# Nanobody variants against a Burkholderiales 2Fe-2S ferredoxin-type protein

The target is a 2Fe-2S ferredoxin-type domain-containing protein from Burkholderiales.

Target sequence: MTDTPDPTDSAAYAVTLLPGQWRFLATGDDTLLAAAARAGVRIPSACRNGTCRTCMCRLAQGEVAYPGGRPGLTADEMEEGWILACVARPRADLRIDAPGASALEKTTPRPIITGPRR

Starting nanobody, numbered sequentially rather than by an antibody scheme: EVQLVESGGGVVQPGGSLRLSCAASGFTISDMNMYWYRQAAGIERELIASIDEDGFIAYVDSVKGRFTISRDNSENTMYLQMNSLRAEDTGLYYCAAFWYYYDNNDDYWGQGTLVTVSS

The two are predicted to dock like this:
Amino acid sequence: MTDTPDPTDSAAYAVTLLPGQWRFLATGDDTLLAAAARAGVRIPSACRNGTCRTCMCRLAQGEVAYPGGRPGLTADEMEEGWILACVARPRADLRIDAPGASALEKTTPRPIITGPRR
Amino acid sequence: EVQLVESGGGVVQPGGSLRLSCAASGFTISDMNMYWYRQAAGIERELIASIDEDGFIAYVDSVKGRFTISRDNSENTMYLQMNSLRAEDTGLYYCAAFWYYYDNNDDYWGQGTLVTVSS
Repeated sequence: MTDTPDPTDSAAYAVTLLPGQWRFLATGDDTLLAAAARAGVRIPSACRNGTCRTCMCRLAQGEVAYPGGRPGLTADEMEEGWILACVARPRADLRIDAPGASALEKTTPRPIITGPRR
Repeated sequence: EVQLVESGGGVVQPGGSLRLSCAASGFTISDMNMYWYRQAAGIERELIASIDEDGFIAYVDSVKGRFTISRDNSENTMYLQMNSLRAEDTGLYYCAAFWYYYDNNDDYWGQGTLVTVSS
């Protein structure tokens, strides 16, 4: 089988990025940056190792961990809910204020839209 | 026109099984990330399973090991096999596809299919 999680190994958590309402599942082994990219969403990043703070966004609900080591955030920033998406991994369902996030370019053409939203 | 149409809901006893279908038209399902949601009365919709365009599959803990998402590209249809059903699984089940664009997002939802688990 591929390196994707199977139903018996690890559960995924629901992640919502605000204000854009991008929604996807991420396992506890996914960085938020990687899970978002898989879902077609770019979170700004540069160093991708937790030092440059370009991927900084704010956790509105939920919990993350940093198994690869201490993030480049102050203790006060972490207490206030700031996270680094490039190294943070979910430990609960998350709602994240990520105003810098944007759609990744897709090769699939935009479908013709005729129905109501939501 | 993009459409998603769910079917396969019904009434089953606890421990029973159902297979839900989501027939898609207006796009090719293998080009998109596809999702199953459910909604119990009085609760917001809950994302429970996903399959991405590359075939990566994920489940929330409450359904992992009991539900299986799959797709049949020749029928342009996604499925949710639900086994070992519990009363807590009762709700309206939706499939969804989300198009994320530079300037906005388009959300497509089916009408929902009702699953009732009761003894």

All structures and binding outcomes here are computed predictions, and none has been measured.

Step 1. Y108F removes the hydroxyl from a CDR3 tyrosine that rests against target I113. Relative to the starting design, the edit weakens the predicted association and is dropped. The model cannot place the variant reliably, so the contacts offer no explanation.

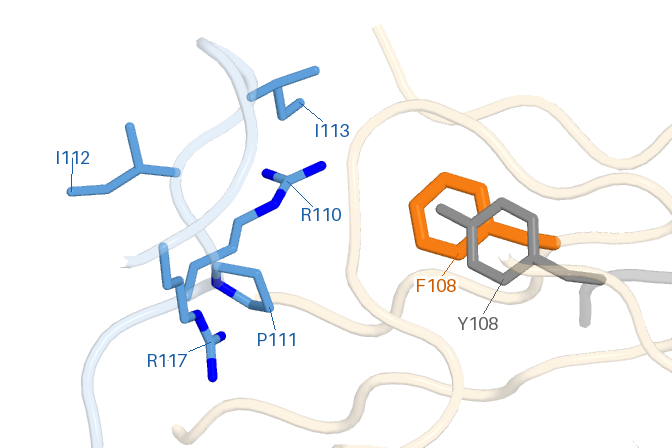
Y108F near target R110, I113 and R117, with the old side chain gray, the new one orange and target residues blue. Only one of the repeated predictions is pictured each time, with dashes for its possible hydrogen bonds; the text goes by what most predictions agree on, which may be fewer bonds.

Step 2. A58L enlarges a CDR2 alanine that touches target L25. The variant is predicted to be affinity-enhancing and becomes the best design so far. The leucine keeps that contact and also reaches target A12, probably covering this nonpolar patch more fully than a methyl group can.

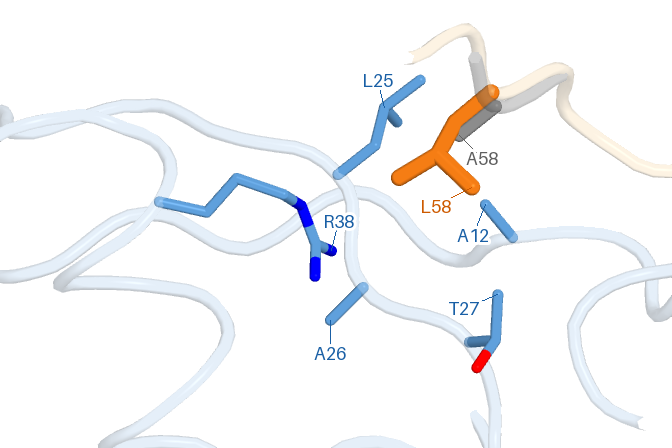
A58L beside target A12, L25 and T27.

Step 3. G26V changes a CDR1 glycine with no stable contact, and Y102A trims a CDR3 tyrosine whose backbone hydrogen-bonds to that of target A103. The pair is predicted to strengthen binding and is carried forward. Binder V26 meets target I113, while A102 keeps the backbone bond, which evidently needs no ring. The added nonpolar contact may help, but neither edit is tested alone.

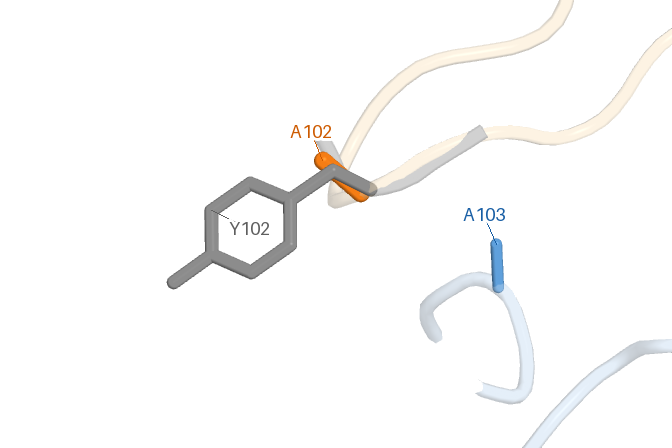
Y102A beside target A103.

Step 4. D107E lengthens the CDR3 aspartate that forms a salt bridge with target R23. Modelled engagement of the target wanes, so the aspartate stays. The salt bridge survives and binder W99 gains contact with target P111, but the backbone bond to target A103 disappears. The extra methylene may nudge the loop out of position.

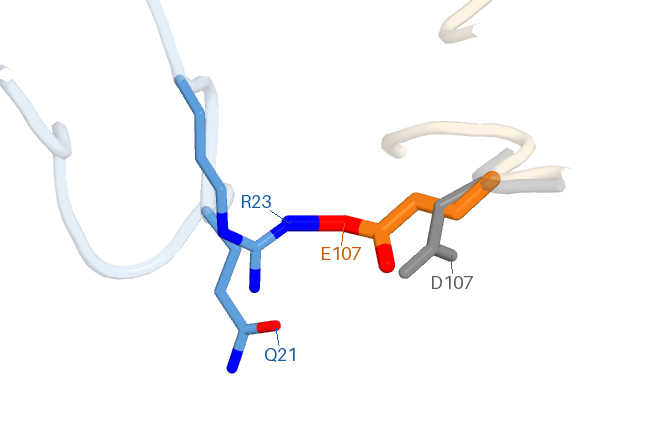
D107E with target Q21 and R23.

Step 5. F56R replaces a CDR2 ring lying against target R38, A102Y restores tyrosine at the backbone bond to target A103, and N105V replaces a CDR3 asparagine that touches target W22 and hydrogen-bonds to the target G20 backbone. Together they are expected to raise affinity, giving a new best design so far. Binder R56 lies against target R38 despite their like charges, Y102 keeps the backbone bond, and V105 only grazes target G20, Q21 and R23. These contacts do not explain the gain.

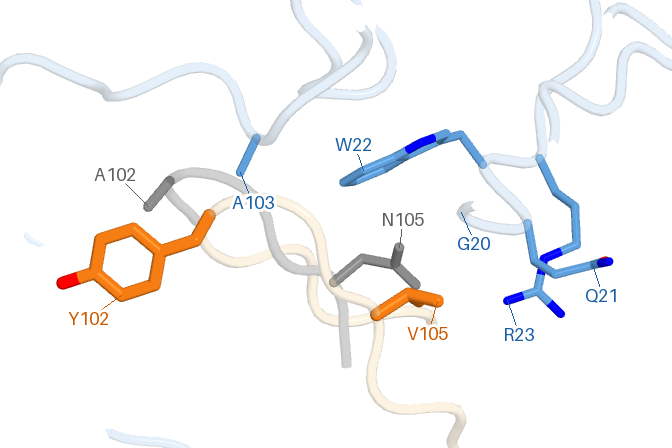
A102Y and N105V with target G20, W22, R23 and A103.

Step 6. S50W enlarges a CDR2 serine that touches target L25, and I57V shortens a CDR2 residue with no stable contact. Relative to the best design so far, they greatly weaken the predicted association and are dropped. No reliable binding arrangement emerges. Tryptophan may be too bulky beside target L25, although its effect is not isolated.

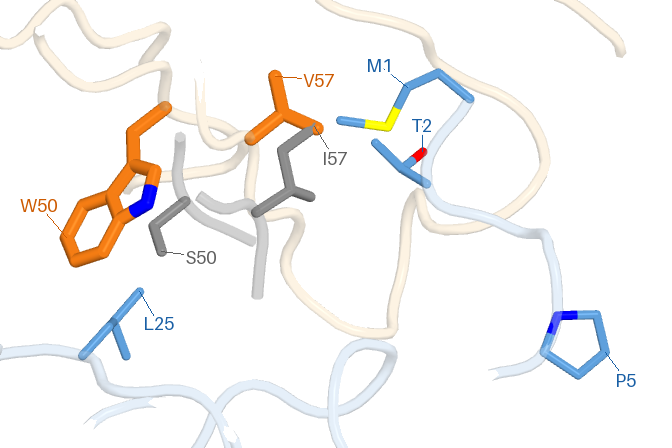
S50W and I57V near target P5 and L25.

Step 7. S50I changes the same serine beside target L25, while I51R in CDR2 and Y108Q in CDR3 replace residues that currently make no lasting contact. The variant is predicted to be strongly affinity-lowering and is set aside. Its placement is uncertain. Isoleucine could crowd the interface, or arginine could disturb the nanobody's fold at a normally inward-facing position.

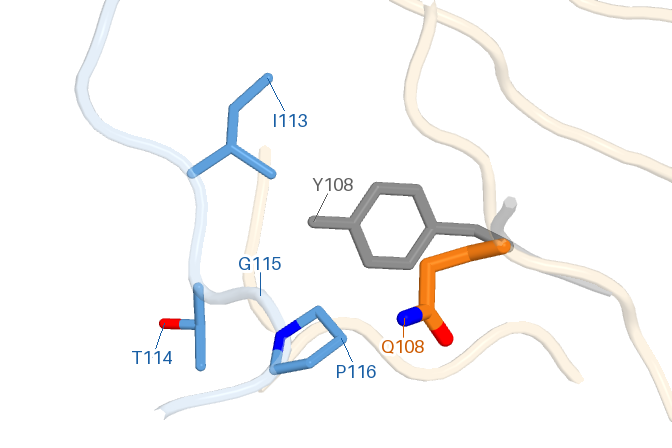
Y108Q near target I113 and T114, with the variant laid onto the earlier design's pose.

Step 8. F98I replaces a CDR3 ring that lies against target R23. It is predicted to weaken binding sharply and is not kept. Isoleucine makes no stable contact and the binder shifts. Its Y100 gains target G40, but contact with target A14 and the backbone bonds to target R23 and A103 are lost. A flat aromatic face probably supports arginine in a way that a branched side chain cannot.

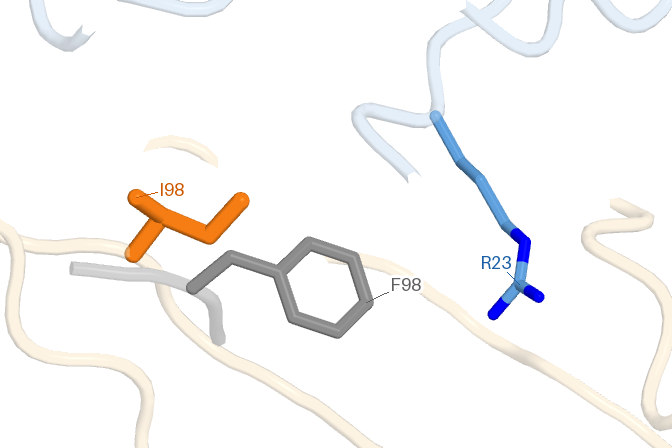
F98I beside target R23.

Step 9. Y100G and Y102G remove two CDR3 rings. Binder Y100 touches target W22, V41 and A103 and hydrogen-bonds to the target R23 backbone, while Y102 pairs with the target A103 backbone. Computed engagement declines, so both tyrosines stay. The glycines only brush the region around target A103, and binder F98 loses target R23. Lost packing and a looser loop are both plausible causes.

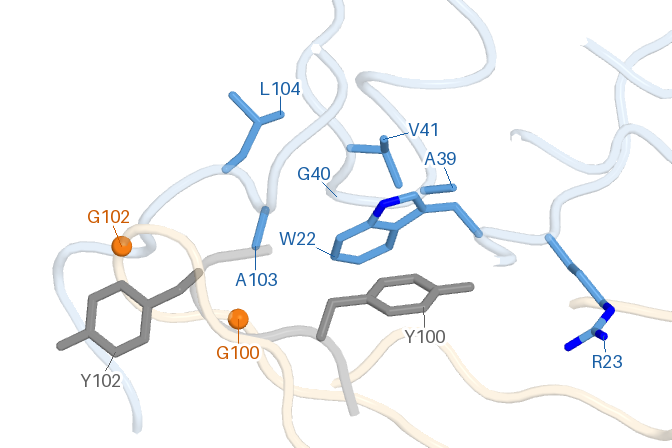
Y100G and Y102G with target W22, R23, V41 and A103.

Step 10. I51L alters a CDR2 residue without a stable contact, and Y102I changes the backbone partner of target A103. The edits are expected to lower affinity substantially and are dropped. Binder L51 still has no steady partner, and I102 loses the backbone bond, although Y101 gains a hydrogen bond and packing with target R110. Branching next to the backbone may hinder the pairing, but I51L could also contribute.

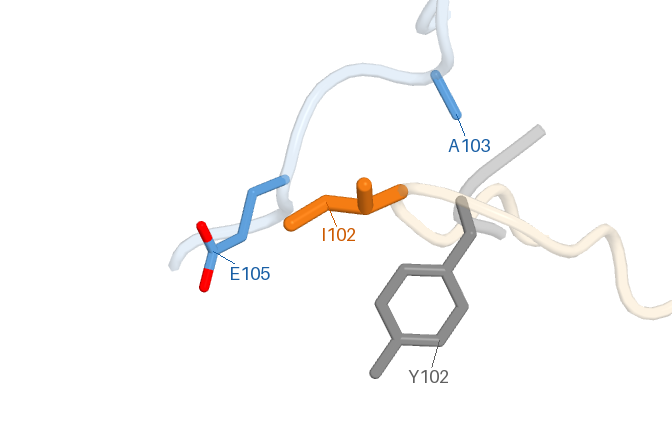
Y102I near target A103 and E105.

Step 11. F98I again removes the ring against target R23, now with V105N at a position that grazes target G20, Q21 and R23. Compared with the best design so far, the pair weakens the modelled association and is not kept. Binder I98 has no stable contact, N105 only skims target G20, and the backbone bonds to target R23 and A103 are lost. The penalty is smaller than in step 8, so asparagine may partly cushion the loss of the ring.

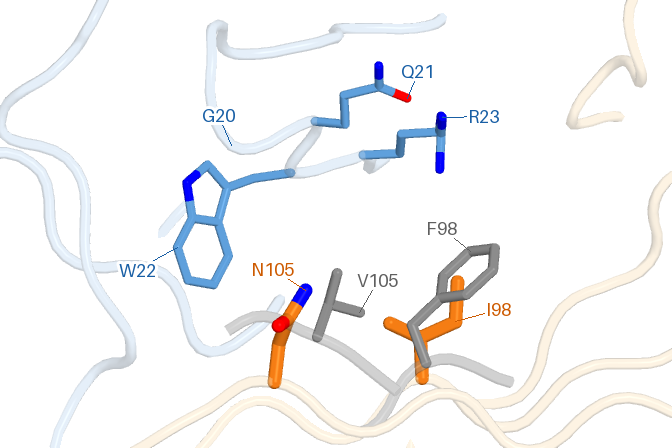
V105N and F98I with target G20, W22 and R23.

Step 12. E53K reverses the charge of a CDR2 glutamate that forms a salt bridge with target K106. The variant is predicted to be roughly affinity-preserving, and the best design so far stays. The lysine finds no steady partner. Binder W99 gains target T108, while Y35 loses its bond to the target R23 backbone and L47 loses target A14. The salt bridge seems to contribute little, perhaps because water competes for both charges.

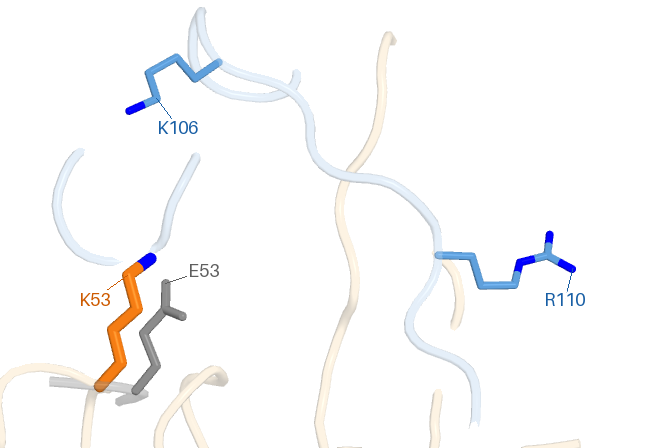
E53K near target K106 and R110.

Step 13. F27L replaces a CDR1 ring touching target I113, S50I changes the serine against target L25, and Y59F alters a CDR2 tyrosine whose backbone pairs with that of target A12. The combination is predicted to weaken binding greatly and is dropped. The model gives no dependable complex. As in steps 6 and 7, crowding at binder position 50 is a possible cause, though other edits accompany it each time.

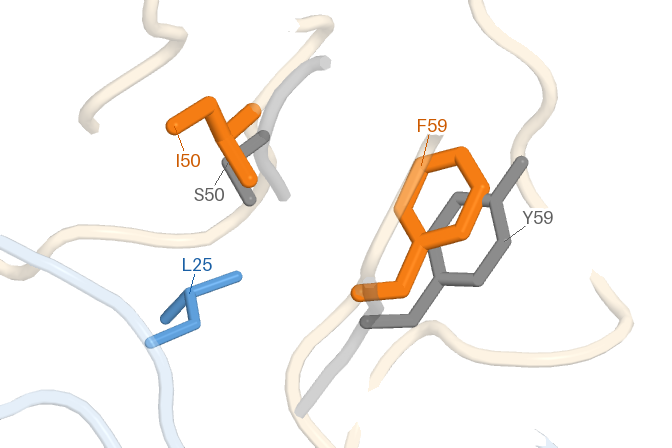
Y59F and S50I with target L25.

Step 14. R56K exchanges one positive CDR2 side chain for another against target R38. Predicted engagement persists essentially unchanged, and arginine is retained. Lysine makes the same contact with the same closeness of like charges, which suggests that arginine's guanidinium group is not required. Binder Y35 again loses its bond to the target R23 backbone without evident cost.

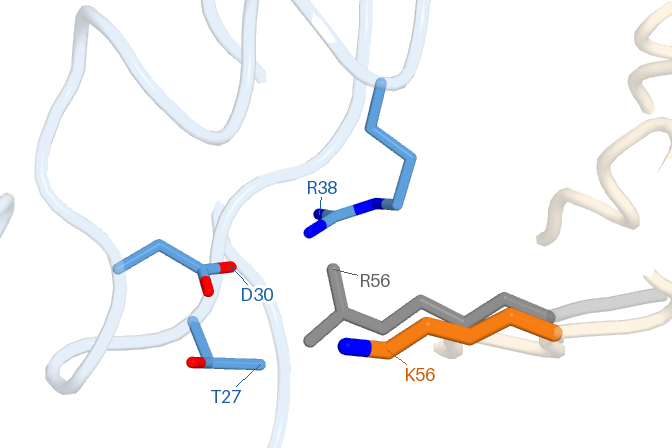
R56K near target T27, D30 and R38.

Step 15. R56E and F98D put acids at the positions touching target R38 and R23, respectively. They are expected to lower affinity severely and are discarded. Although both offer an opposite charge to an arginine, the variant cannot be placed with confidence. Loss of the binder's F98 ring may be enough to explain this, given step 8.

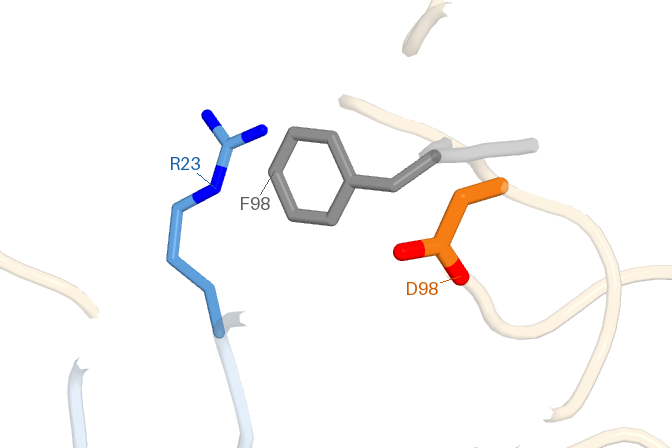
F98D beside target R23, with the variant laid onto the earlier design's pose.

Step 16. Y35L replaces the CDR1 tyrosine bonded to the target R23 backbone, W99Y shrinks a CDR3 ring against target R110, and Y108G removes a side chain with no lasting contact. Relative to the best design so far, they greatly weaken the computed association and are dropped. No trustworthy pose results. Reduced aromatic surface or a more flexible CDR3 could be responsible.

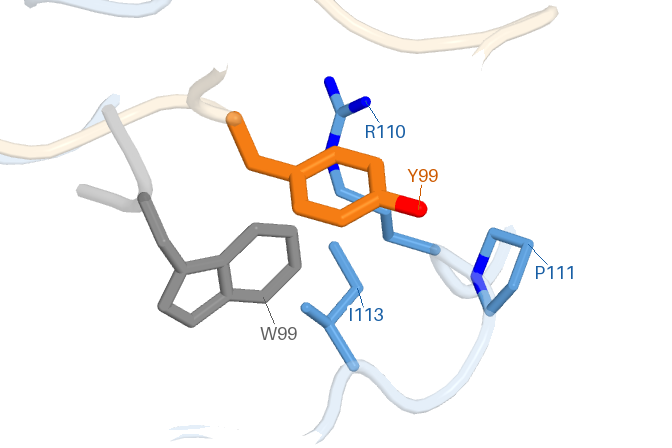
W99Y near target R110, P111 and I113, with the variant laid onto the earlier design's pose.

Step 17. F27Y adds a hydroxyl to the ring touching target I113, and W99S removes the indole against target R110. The variant is predicted to be strongly affinity-lowering and is not kept. The binder moves: Y27 meets target P109, S99 has no stable partner, and Y35 and Y100 both lose their bonds to the target R23 backbone. Together with step 16, this suggests that tryptophan helps seat CDR3, though it is never changed alone.

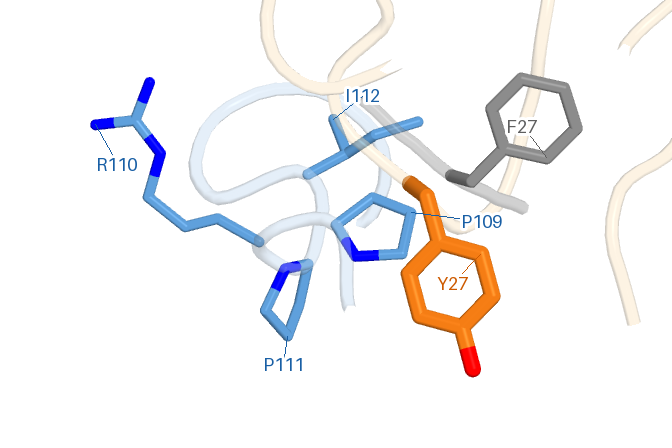
F27Y near target P109, R110 and P111, with the old binder laid onto the new pose.

Step 18. V105L enlarges the valine that grazes target G20, Q21 and R23, and D107N neutralizes the aspartate paired with target R23. Modelled engagement falls steeply, and neither edit is kept. Binder L105 reaches target W22, but N107 has no stable contact. The binder shifts, so that its framework E44 pairs with target R23 and its S50 leaves target L25. Losing the charge at position 107 is a likely cause, though the leucine may share responsibility.

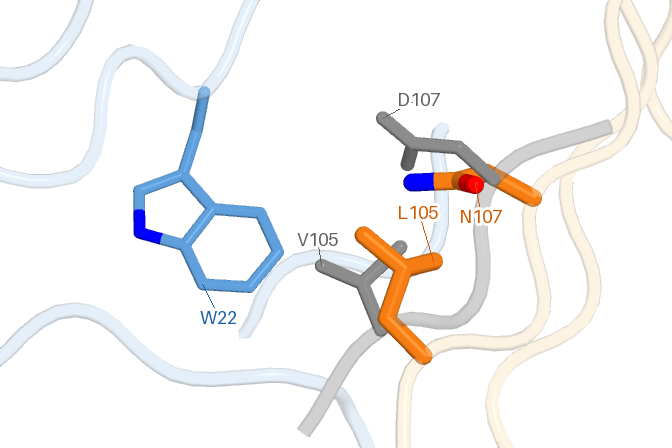
V105L and D107N with target W22, with the old binder laid onto the new pose.

Step 19. Y102V changes only the CDR3 residue whose backbone pairs with that of target A103. It is expected to lower affinity and is dropped. Valine merely brushes target S102 and A103, and binder Y100 also loses target A103, while W99 and Y101 gain contacts with target T108 and R110, respectively. Tyrosine and alanine can both support the backbone bond, so branching near the backbone probably disfavors it, as suspected for isoleucine.

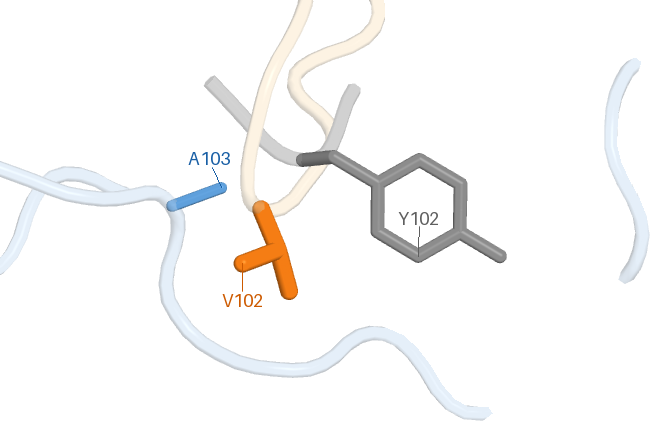
Y102V beside target A103.

The best design overall is the one from step 5, which differs from the start by G26V, F56R, A58L and N105V. It is predicted to bind far better than the start, and its modelled interface is moderately confident.

Final sequence: EVQLVESGGGVVQPGGSLRLSCAASVFTISDMNMYWYRQAAGIERELIASIDEDGRILYVDSVKGRFTISRDNSENTMYLQMNSLRAEDTGLYYCAAFWYYYDNVDDYWGQGTLVTVSS

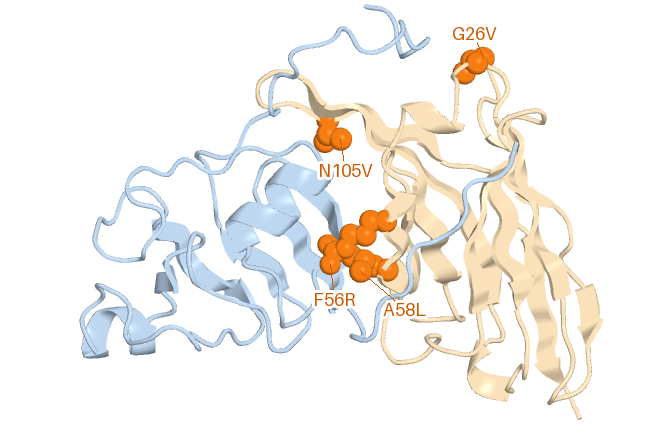
The final complex, with the target pale blue, the binder pale orange and side chains that differ from the start as orange spheres.

The predictions favor a binder whose CDR3 holds target R23 with an aromatic ring at position 98 and a short acid at 107. Combined edits suggest, less firmly, keeping large aromatics at 99, against target R110, and at 100, against target W22, V41 and A103. Binder position 102 pairs with target A103 through its backbone, a bond seen with tyrosine or alanine but not with glycine, valine or isoleucine.

Beside target L25, the predictions favor leucine over alanine at binder position 58 and, tentatively, a small serine at 50. There is more freedom at 53, which tolerates charge reversal, and at 56, where arginine and lysine fare alike. The edits to avoid are those that strip the rings from binder positions 98 to 100, lengthen or neutralize D107, add branching near the backbone at 102, or add bulk at 50.